# Tuning an antibody Fv against a Paenibacillus FeS cluster biogenesis protein

The target is an FeS cluster biogenesis domain-containing protein from Paenibacillus, and the binder is an antibody Fv.

Target sequence: MYIHLTDAAAERLSSYDLAEGERFRLVYDAEGCGCAVSGVAALWLTNAPESDEREAQTNVGNVSIAYLQRHEVFFEDRLRLDYNPERRAFRLSSNGQIYGNGIDVIDRRAALRTPADAPR

Starting design: VH: EVQLVQSGAEVKKPGASVKVSCKASGYTFLLYIIHWVRQAPGQGLEWIGGINPVFDVPIYRRKFQGRVTMTADTSTSTVYMELSSLRSEDTAVYYCARRFKRSFDYWGQGTLVTVSS VL: DVQVTQSPSSLSASVGDRVTITCRSSQSTDNEWNWNSLSWYLHKPGKAPQLLIYEISKRASGVPDRFSGSGSGTDFTLTISSLQPEDFATYYCMQVYDLVYTFGQGTKVEIK

Folding the sequences together gives this model.
Amino acid sequence: MYIHLTDAAAERLSSYDLAEGERFRLVYDAEGCGCAVSGVAALWLTNAPESDEREAQTNVGNVSIAYLQRHEVFFEDRLRLDYNPERRAFRLSSNGQIYGNGIDVIDRRAALRTPADAPR
Amino acid sequence: EVQLVQSGAEVKKPGASVKVSCKASGYTFLLYIIHWVRQAPGQGLEWIGGINPVFDVPIYRRKFQGRVTMTADTSTSTVYMELSSLRSEDTAVYYCARRFKRSFDYWGQGTLVTVSS
Amino acid sequence: DVQVTQSPSSLSASVGDRVTITCRSSQSTDNEWNWNSLSWYLHKPGKAPQLLIYEISKRASGVPDRFSGSGSGTDFTLTISSLQPEDFATYYCMQVYDLVYTFGQGTKVEIK
Repeated sequence: MYIHLTDAAAERLSSYDLAEGERFRLVYDAEGCGCAVSGVAALWLTNAPESDEREAQTNVGNVSIAYLQRHEVFFEDRLRLDYNPERRAFRLSSNGQIYGNGIDVIDRRAALRTPADAPR
Repeated sequence: EVQLVQSGAEVKKPGASVKVSCKASGYTFLLYIIHWVRQAPGQGLEWIGGINPVFDVPIYRRKFQGRVTMTADTSTSTVYMELSSLRSEDTAVYYCARRFKRSFDYWGQGTLVTVSS
Repeated sequence: DVQVTQSPSSLSASVGDRVTITCRSSQSTDNEWNWNSLSWYLHKPGKAPQLLIYEISKRASGVPDRFSGSGSGTDFTLTISSLQPEDFATYYCMQVYDLVYTFGQGTKVEIK
């Protein structure tokens, strides 16, 4: 998967002060419900690794975007991520479709687990 | 087998609207975009727009913006195209087509829309 | 707007002839995020269009190997190495660039 970030998108993502182990992840989010939408493209800020996580290639060295192998089927091989500062939202597209116009970064970071949670 | 089955021919007066359906079968509906292409008599193929049923975000050719609406119903695996403010030059055969690898690999049988007074 | 022009607009040929149709775009799509997305279609009256070639040179399923596509940048070619009776039709190229799908005006291949 290749994601071209516009200057505005790269600047916006670079403004996050990511700690070690934190990353952006492009996801297909089907948990939104069966009410109106089958799923949405979303950007997660996460610190929880996944076994099928992969790194997308990008045009910028200082921004990393991961994705899940199981979600890859919902996206094309070459994508563009843009950011609209006035709407404070990302747009994800390819040369032939739009995946979303109002994509926010969704904070999915978990607190570190206490030692009582670890020994099982 | 992949099939795209369109609704039947329509005759409309200028200023009316038409809504054409395209029912998909034989593949995972949510994995593919459906596009609409028309051919007026004696003319070439003209792209109108497309809709991704997963993300429900349509794209339209500029000349149709404001007159066309595309929707998807995932429960019936059906895409709709509605064209409003019809003119005589909108007389055409309207095709739905499935997008694959930035091309159109399967096509509906076509729907003739005739706009006449 | 992207303009896509086919040449010739029509031609007459005999069974067994080699036929070449060209497609020229006003816009190259060769960059990091916007790949050259050119395809070729066959269209006969009263039938739906049929995909022949996608991604410039890849044959669609069930398309005979007498059909080949080539090109890069702004210039593309469909070649039929030995024309068959079922190949008399109108041919279209289509380019995808920046959310816009643009067909060429068509090339009618007629029996001589």

The site on the target includes a largely hydrophobic patch around Tyr28, Val40, Phe74 and Tyr99, a loop stretch from Asn95 to Ile98, and charged residues such as Glu76 and Arg78. Numbering runs sequentially along each chain rather than following an antibody scheme. Every structure and binding effect described here is computed, not measured.

## 1. Heavy-chain Arg99Gly/light-chain Val96Ala

This pair of mutations underperforms the starting design in silico by a wide margin. Heavy-chain Arg99 forms a salt bridge with target Glu76, and light-chain Val96 rests against target Asn95. The variant cannot be placed reliably on the target, so its contacts are unknown. Neither mutation can be blamed alone, and both are dropped.

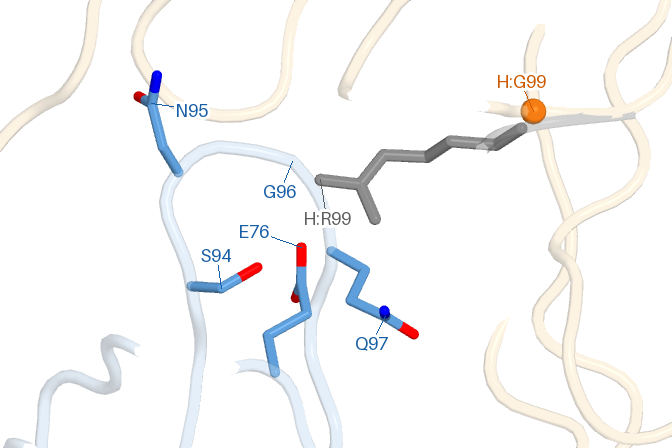
Heavy-chain Arg99Gly near target Glu76 and Ser94 to Gln97, with the old side chain gray, the new residue orange and the target blue. In every panel, a dashed line is a polar contact in that particular model; the discussion ignores those that don't recur across predictions.

## 2. Heavy-chain Val54Gly

Val54Gly is predicted to strengthen binding greatly and is carried forward. Valine leans on target Tyr28, whereas glycine uses its backbone to hydrogen-bond with Tyr28 and the backbone of target Gly39. Hydrogen bonds also appear from the heavy-chain Pro53 backbone to target Ser38, and from heavy-chain Thr74 to the target Ala36 backbone. Removing the side chain probably lets this loop, CDR-H2, settle closer.

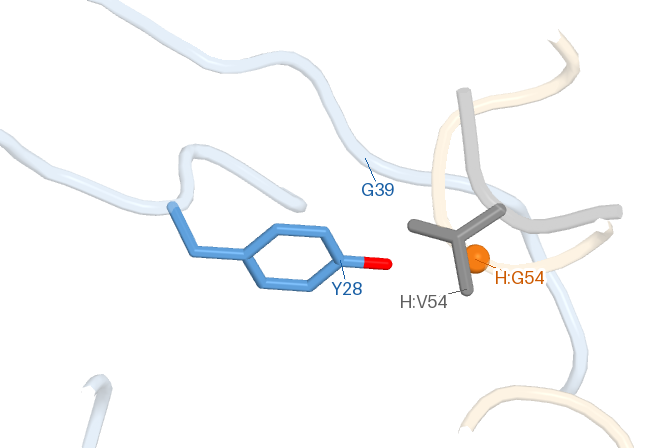
Heavy-chain Val54Gly beside target Tyr28 and Gly39.

## 3. Heavy-chain Arg102Asp/light-chain Asn34Gly

Together these mutations come out ahead in the prediction, and both are kept. In the heavy chain, Asp102 retains arginine's hydrogen bond to target Asn95 but trades a salt bridge with target Glu76 for a normally unfavorable meeting of like charges. Light-chain Gly34 gives up asparagine's hydrogen bond and packing with Asn95 and only grazes target Arg78.

Meanwhile, light-chain Trp35 and Ser37 engage Asn95, and heavy-chain Arg99 meets target Gly96. These gains may outweigh the losses, though neither mutation can be credited separately.

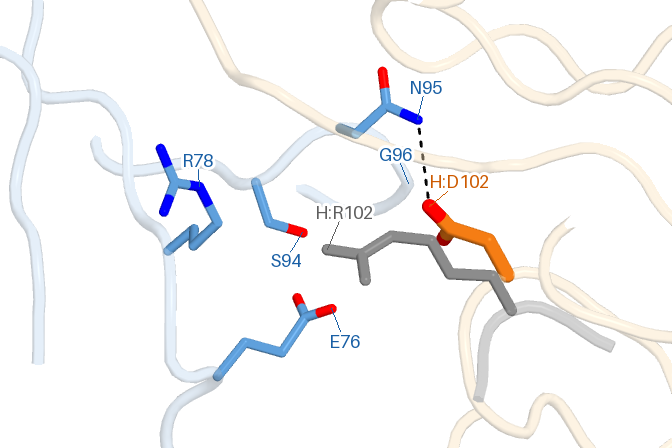
Heavy-chain Arg102Asp with target Glu76, Arg78 and Ser94 to Gly96.

## 4. Heavy-chain Leu31Tyr

Leu31Tyr is about level in silico with the best design so far, so leucine stays. Either side chain lies against target Val73 and Phe74. The hydrogen bond from heavy-chain Asn52 to target Gln97 gives way to one from the heavy-chain Val57 backbone, and heavy-chain Arg99 leaves target Gly96. The larger ring brings no evident advantage.

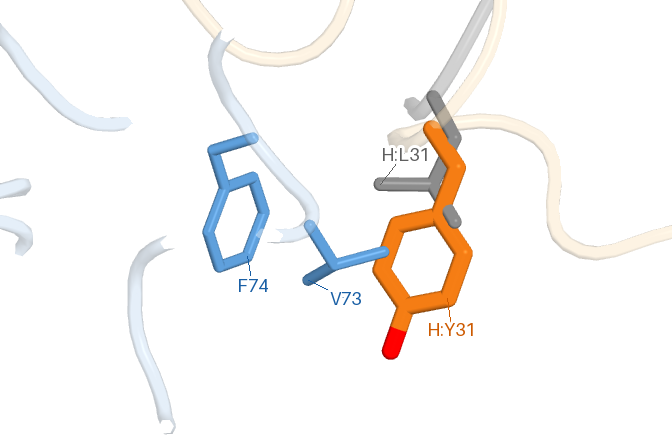
Heavy-chain Leu31Tyr next to target Val73 and Phe74.

## 5. Heavy-chain Arg99Trp/Asp102Ile

Predicted binding hardly changes with Arg99Trp/Asp102Ile, and the pair is not adopted. Neither new side chain makes a lasting target contact. The salt bridge to target Glu76 disappears, as do hydrogen bonds to target Asn95 from heavy-chain Asp102 and light-chain Ser37. The like charge beside Glu76 goes too, which may offset those losses.

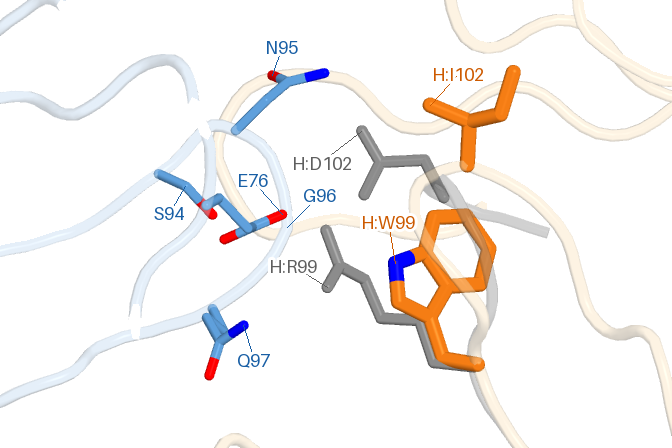
Heavy-chain Arg99Trp/Asp102Ile with target Glu76 and Ser94 to Gln97.

## 6. Heavy-chain Phe55Tyr

Phe55Tyr falls far behind in the prediction and is discarded. Phenylalanine nestles among target Tyr28, Val40, Ala41, Phe74, Phe75 and Tyr99. Tyrosine hydrogen-bonds to the Phe74 backbone but loses the packing against Phe74 and Phe75. Fitting a polar hydroxyl into this hydrophobic pocket probably costs more than the new bond returns.

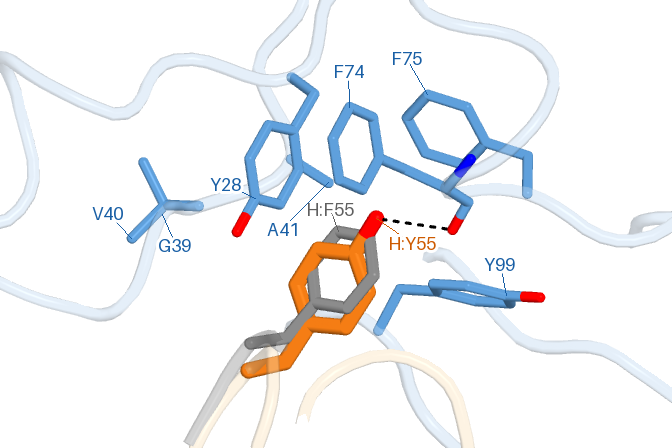
Heavy-chain Phe55Tyr among target Tyr28, Val40, Ala41, Phe74, Phe75 and Tyr99.

## 7. Heavy-chain Phe55Val

Phe55Val is predicted to weaken binding, so phenylalanine remains. Of the target's pocket residues, valine reaches only Tyr99, suggesting that it is too short to fill the space. Heavy-chain Leu31 also loses target Val73 and Phe74, and new contacts with target Asn95 and Gln97 elsewhere apparently fail to compensate.

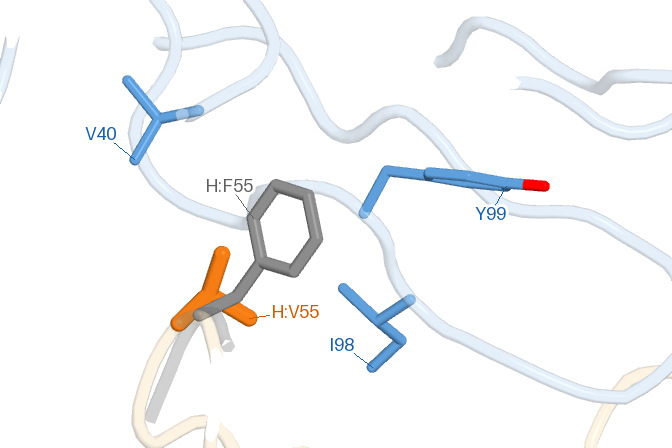
Heavy-chain Phe55Val near target Val40, Ile98 and Tyr99, with the old binder overlaid on the new pose.

## 8. Heavy-chain Ile33Asp

Ile33Asp outperforms the best design so far in silico and is carried forward. Isoleucine sits against target Gln97, while aspartate only brushes Gly96 and Gln97. Heavy-chain Asn52 now packs against Gln97, and light-chain Glu32 against target His4. The benefit may be indirect, with a smaller side chain leaving Gln97 room to fit against Asn52.

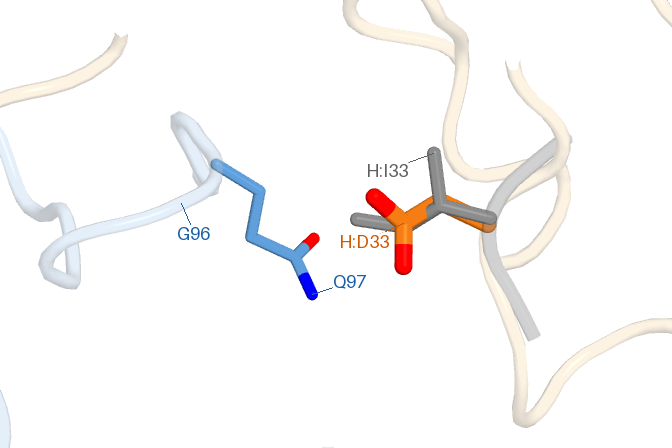
Heavy-chain Ile33Asp beside target Gly96 and Gln97.

## 9. Light-chain Tyr97Leu

Tyr97Leu makes little difference to the prediction and is left out. Both tyrosine and leucine merely skim target Asn95, so this CDR-L3 side chain seems to contribute little to the interface.

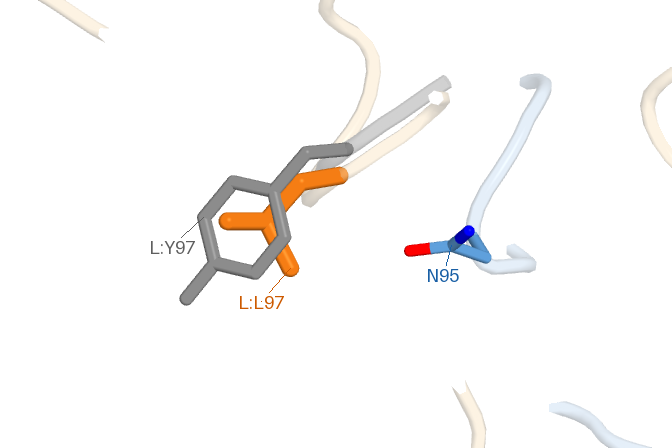
Light-chain Tyr97Leu near target Asn95.

## 10. Light-chain Trp35Phe

With Trp35Phe, computed binding stays about the same, and tryptophan is retained. Its broad ring lies against target Arg78, Ser94 and Asn95, whereas phenylalanine finds no consistent contact. The bond from heavy-chain Pro53 to target Ser38 is lost as well. The contacts do not explain why these losses are tolerated.

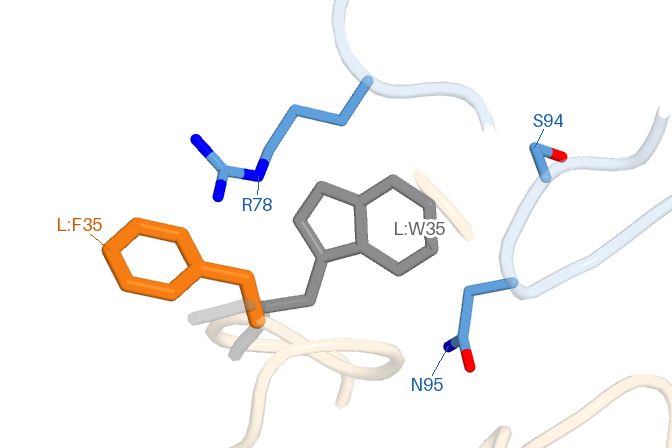
Light-chain Trp35Phe with target Arg78, Ser94 and Asn95.

## 11. Heavy-chain Pro53Thr

The prediction puts Pro53Thr roughly on a par with the best design so far, which keeps proline. Both residues hydrogen-bond to target Ser38 through the backbone, which may be why the swap matters little. Heavy-chain Asn52 gains a bond to the target Ile98 backbone, while light-chain Glu32 loses its packing against target His4.

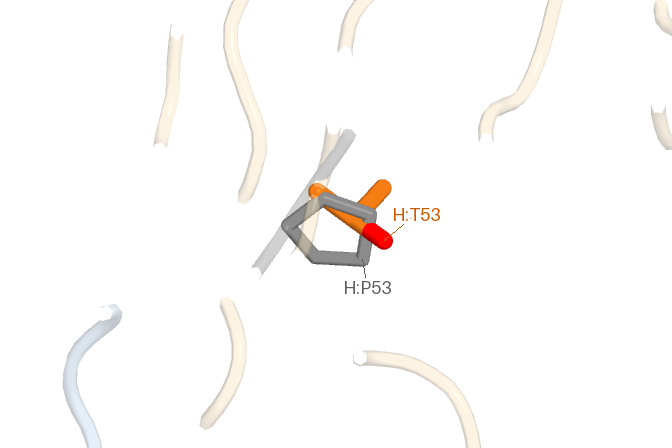
Heavy-chain Pro53Thr, with no target residue close enough to be drawn.

## 12. Heavy-chain Phe55Arg

Phe55Arg is predicted to weaken binding sharply and is rejected. Arginine hydrogen-bonds to target Gln97 but keeps only Tyr99 of phenylalanine's packing partners. Heavy-chain Leu31, Asn52 and Pro53 lose contacts too. A charged group is costly to bury, so arginine is probably a poor occupant for the hydrophobic pocket.

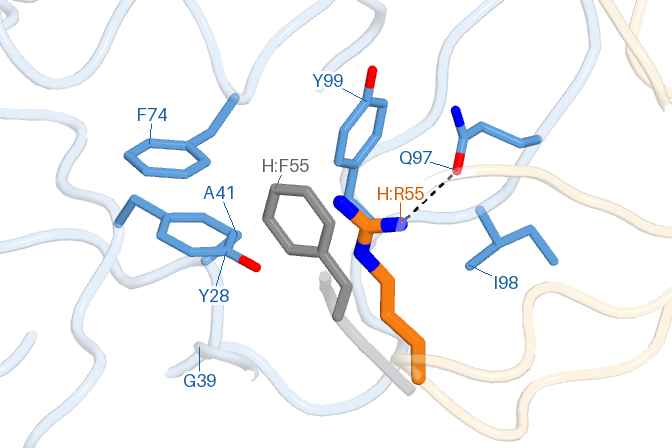
Heavy-chain Phe55Arg with target Tyr28, Ala41, Phe74, Gln97 and Tyr99.

## 13. Heavy-chain Gly54Tyr

Gly54Tyr underperforms in silico, and glycine stays. Tyrosine packs against target Tyr28 and Phe74 and hydrogen-bonds to Tyr28. However, glycine's backbone bonds to target Tyr28 and Gly39 are gone, along with that of heavy-chain Pro53 to target Ser38. As with valine, a side chain here appears to hold the loop away from its backbone-level contacts.

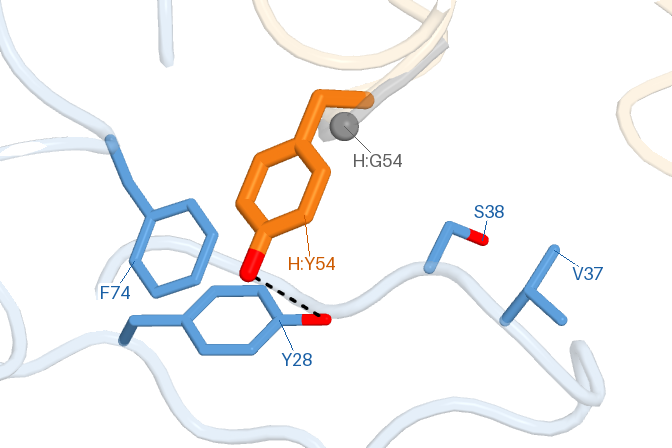
Heavy-chain Gly54Tyr beside target Tyr28, Val37, Ser38 and Phe74.

## 14. Heavy-chain Phe55Leu

Phe55Leu comes out behind in the prediction and is not kept. Leucine touches only Tyr99 in the target's pocket, and heavy-chain Pro53 loses its bond to target Ser38. Hydrophobicity alone seems insufficient: the pocket probably needs the reach and flat shape of a phenyl ring.

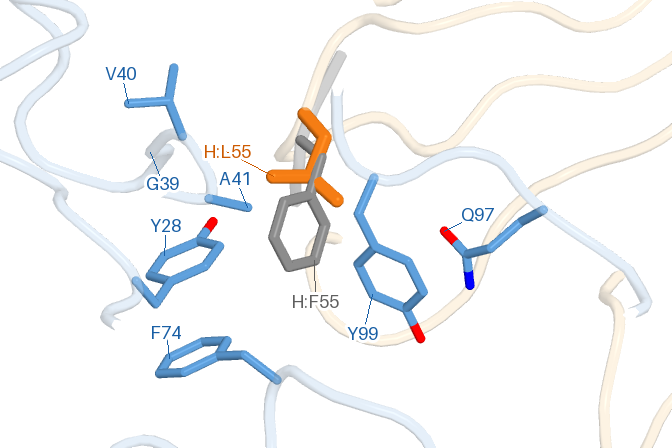
Heavy-chain Phe55Leu with target Tyr28, Val40, Ala41, Phe74 and Tyr99.

## 15. Light-chain Leu99Gly

Leu99Gly leaves predicted binding essentially unchanged, so leucine remains. Glycine gives up the packing against target Gly96, Gln97 and Ile98 but preserves the backbone-to-backbone hydrogen bond with target Asn95. That bond may matter more than the side chain, or a regained bond from heavy-chain Thr74 to the target Ala36 backbone may compensate.

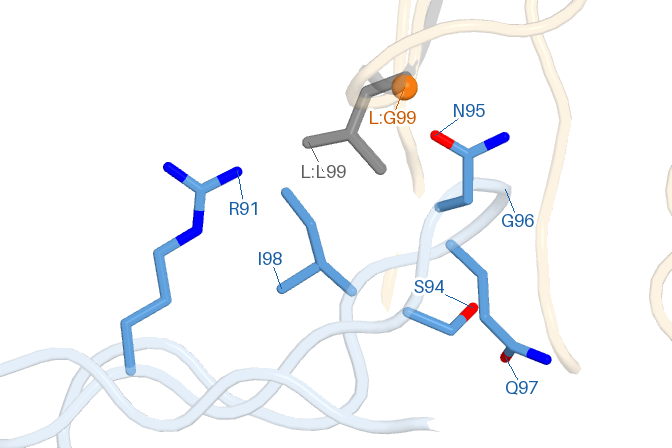
Light-chain Leu99Gly near target Arg91 and Ser94 to Ile98.

## 16. Heavy-chain Asp33Tyr

In silico, Asp33Tyr underperforms the best design so far, and aspartate is retained. Where aspartate hardly meets the target, tyrosine presses on target Gln97 and hydrogen-bonds to the Ile98 backbone. Heavy-chain Arg99 gains a bond to Gln97, but heavy-chain Asn52 loses both its bond and its packing there. As with isoleucine, bulk at this position may interfere with the fit between Asn52 and Gln97.

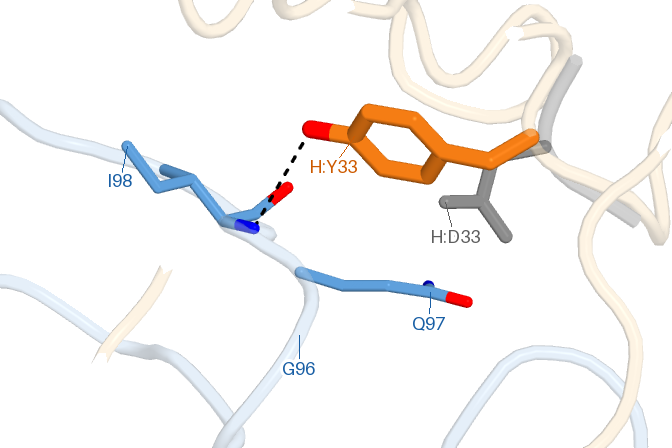
Heavy-chain Asp33Tyr beside target Gly96, Gln97 and Ile98.

## The final design

The best design overall is variant 8, which carries heavy-chain Ile33Asp/Val54Gly/Arg102Asp and light-chain Asn34Gly. It is predicted to bind far better than the starting design, and its interface is modelled with confidence.

Final design: VH: EVQLVQSGAEVKKPGASVKVSCKASGYTFLLYDIHWVRQAPGQGLEWIGGINPGFDVPIYRRKFQGRVTMTADTSTSTVYMELSSLRSEDTAVYYCARRFKDSFDYWGQGTLVTVSS VL: DVQVTQSPSSLSASVGDRVTITCRSSQSTDNEWGWNSLSWYLHKPGKAPQLLIYEISKRASGVPDRFSGSGSGTDFTLTISSLQPEDFATYYCMQVYDLVYTFGQGTKVEIK

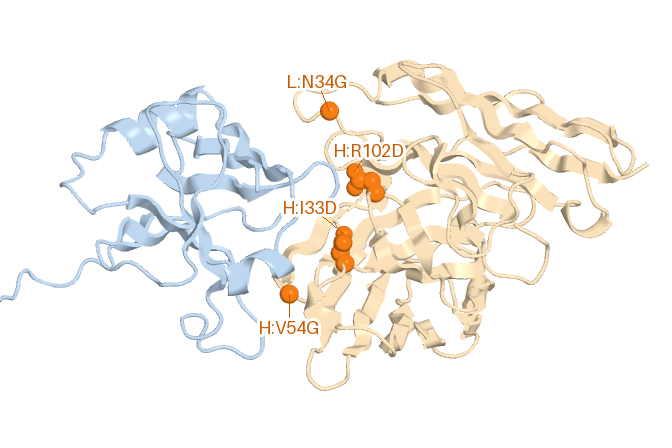
The whole final complex, with the target pale blue, the binder pale orange and side chains that differ from the start as orange spheres.

## What this target wants from a binder

The predictions are clearest about CDR-H2. They favor phenylalanine at heavy-chain position 55, filling the target pocket of Tyr28, Val40, Ala41, Phe74, Phe75 and Tyr99. Next to it they favor glycine at 54, whose backbone bonds to target Tyr28 and Gly39.

Along the target's Asn95 to Ile98 loop, they favor the small, polar aspartate at heavy-chain 33, with heavy-chain Asn52 engaging Gln97. Heavy-chain Asp102 and light-chain Gly34 are supported only as a pair. Heavy-chain 31 and 53 and light-chain 35, 97 and 99 each tolerate the substitution tried.

The predictions argue against aliphatic, hydroxyl-bearing or charged replacements for heavy-chain Phe55, and against bulk at heavy-chain 33 or 54. They also disfavor trimming heavy-chain Arg99 and light-chain Val96 together, although the Arg99 salt bridge appears dispensable when Asp102 is replaced too. At this site, a new side-chain contact seems a poor trade if it disturbs the pocket or the surrounding hydrogen bonds.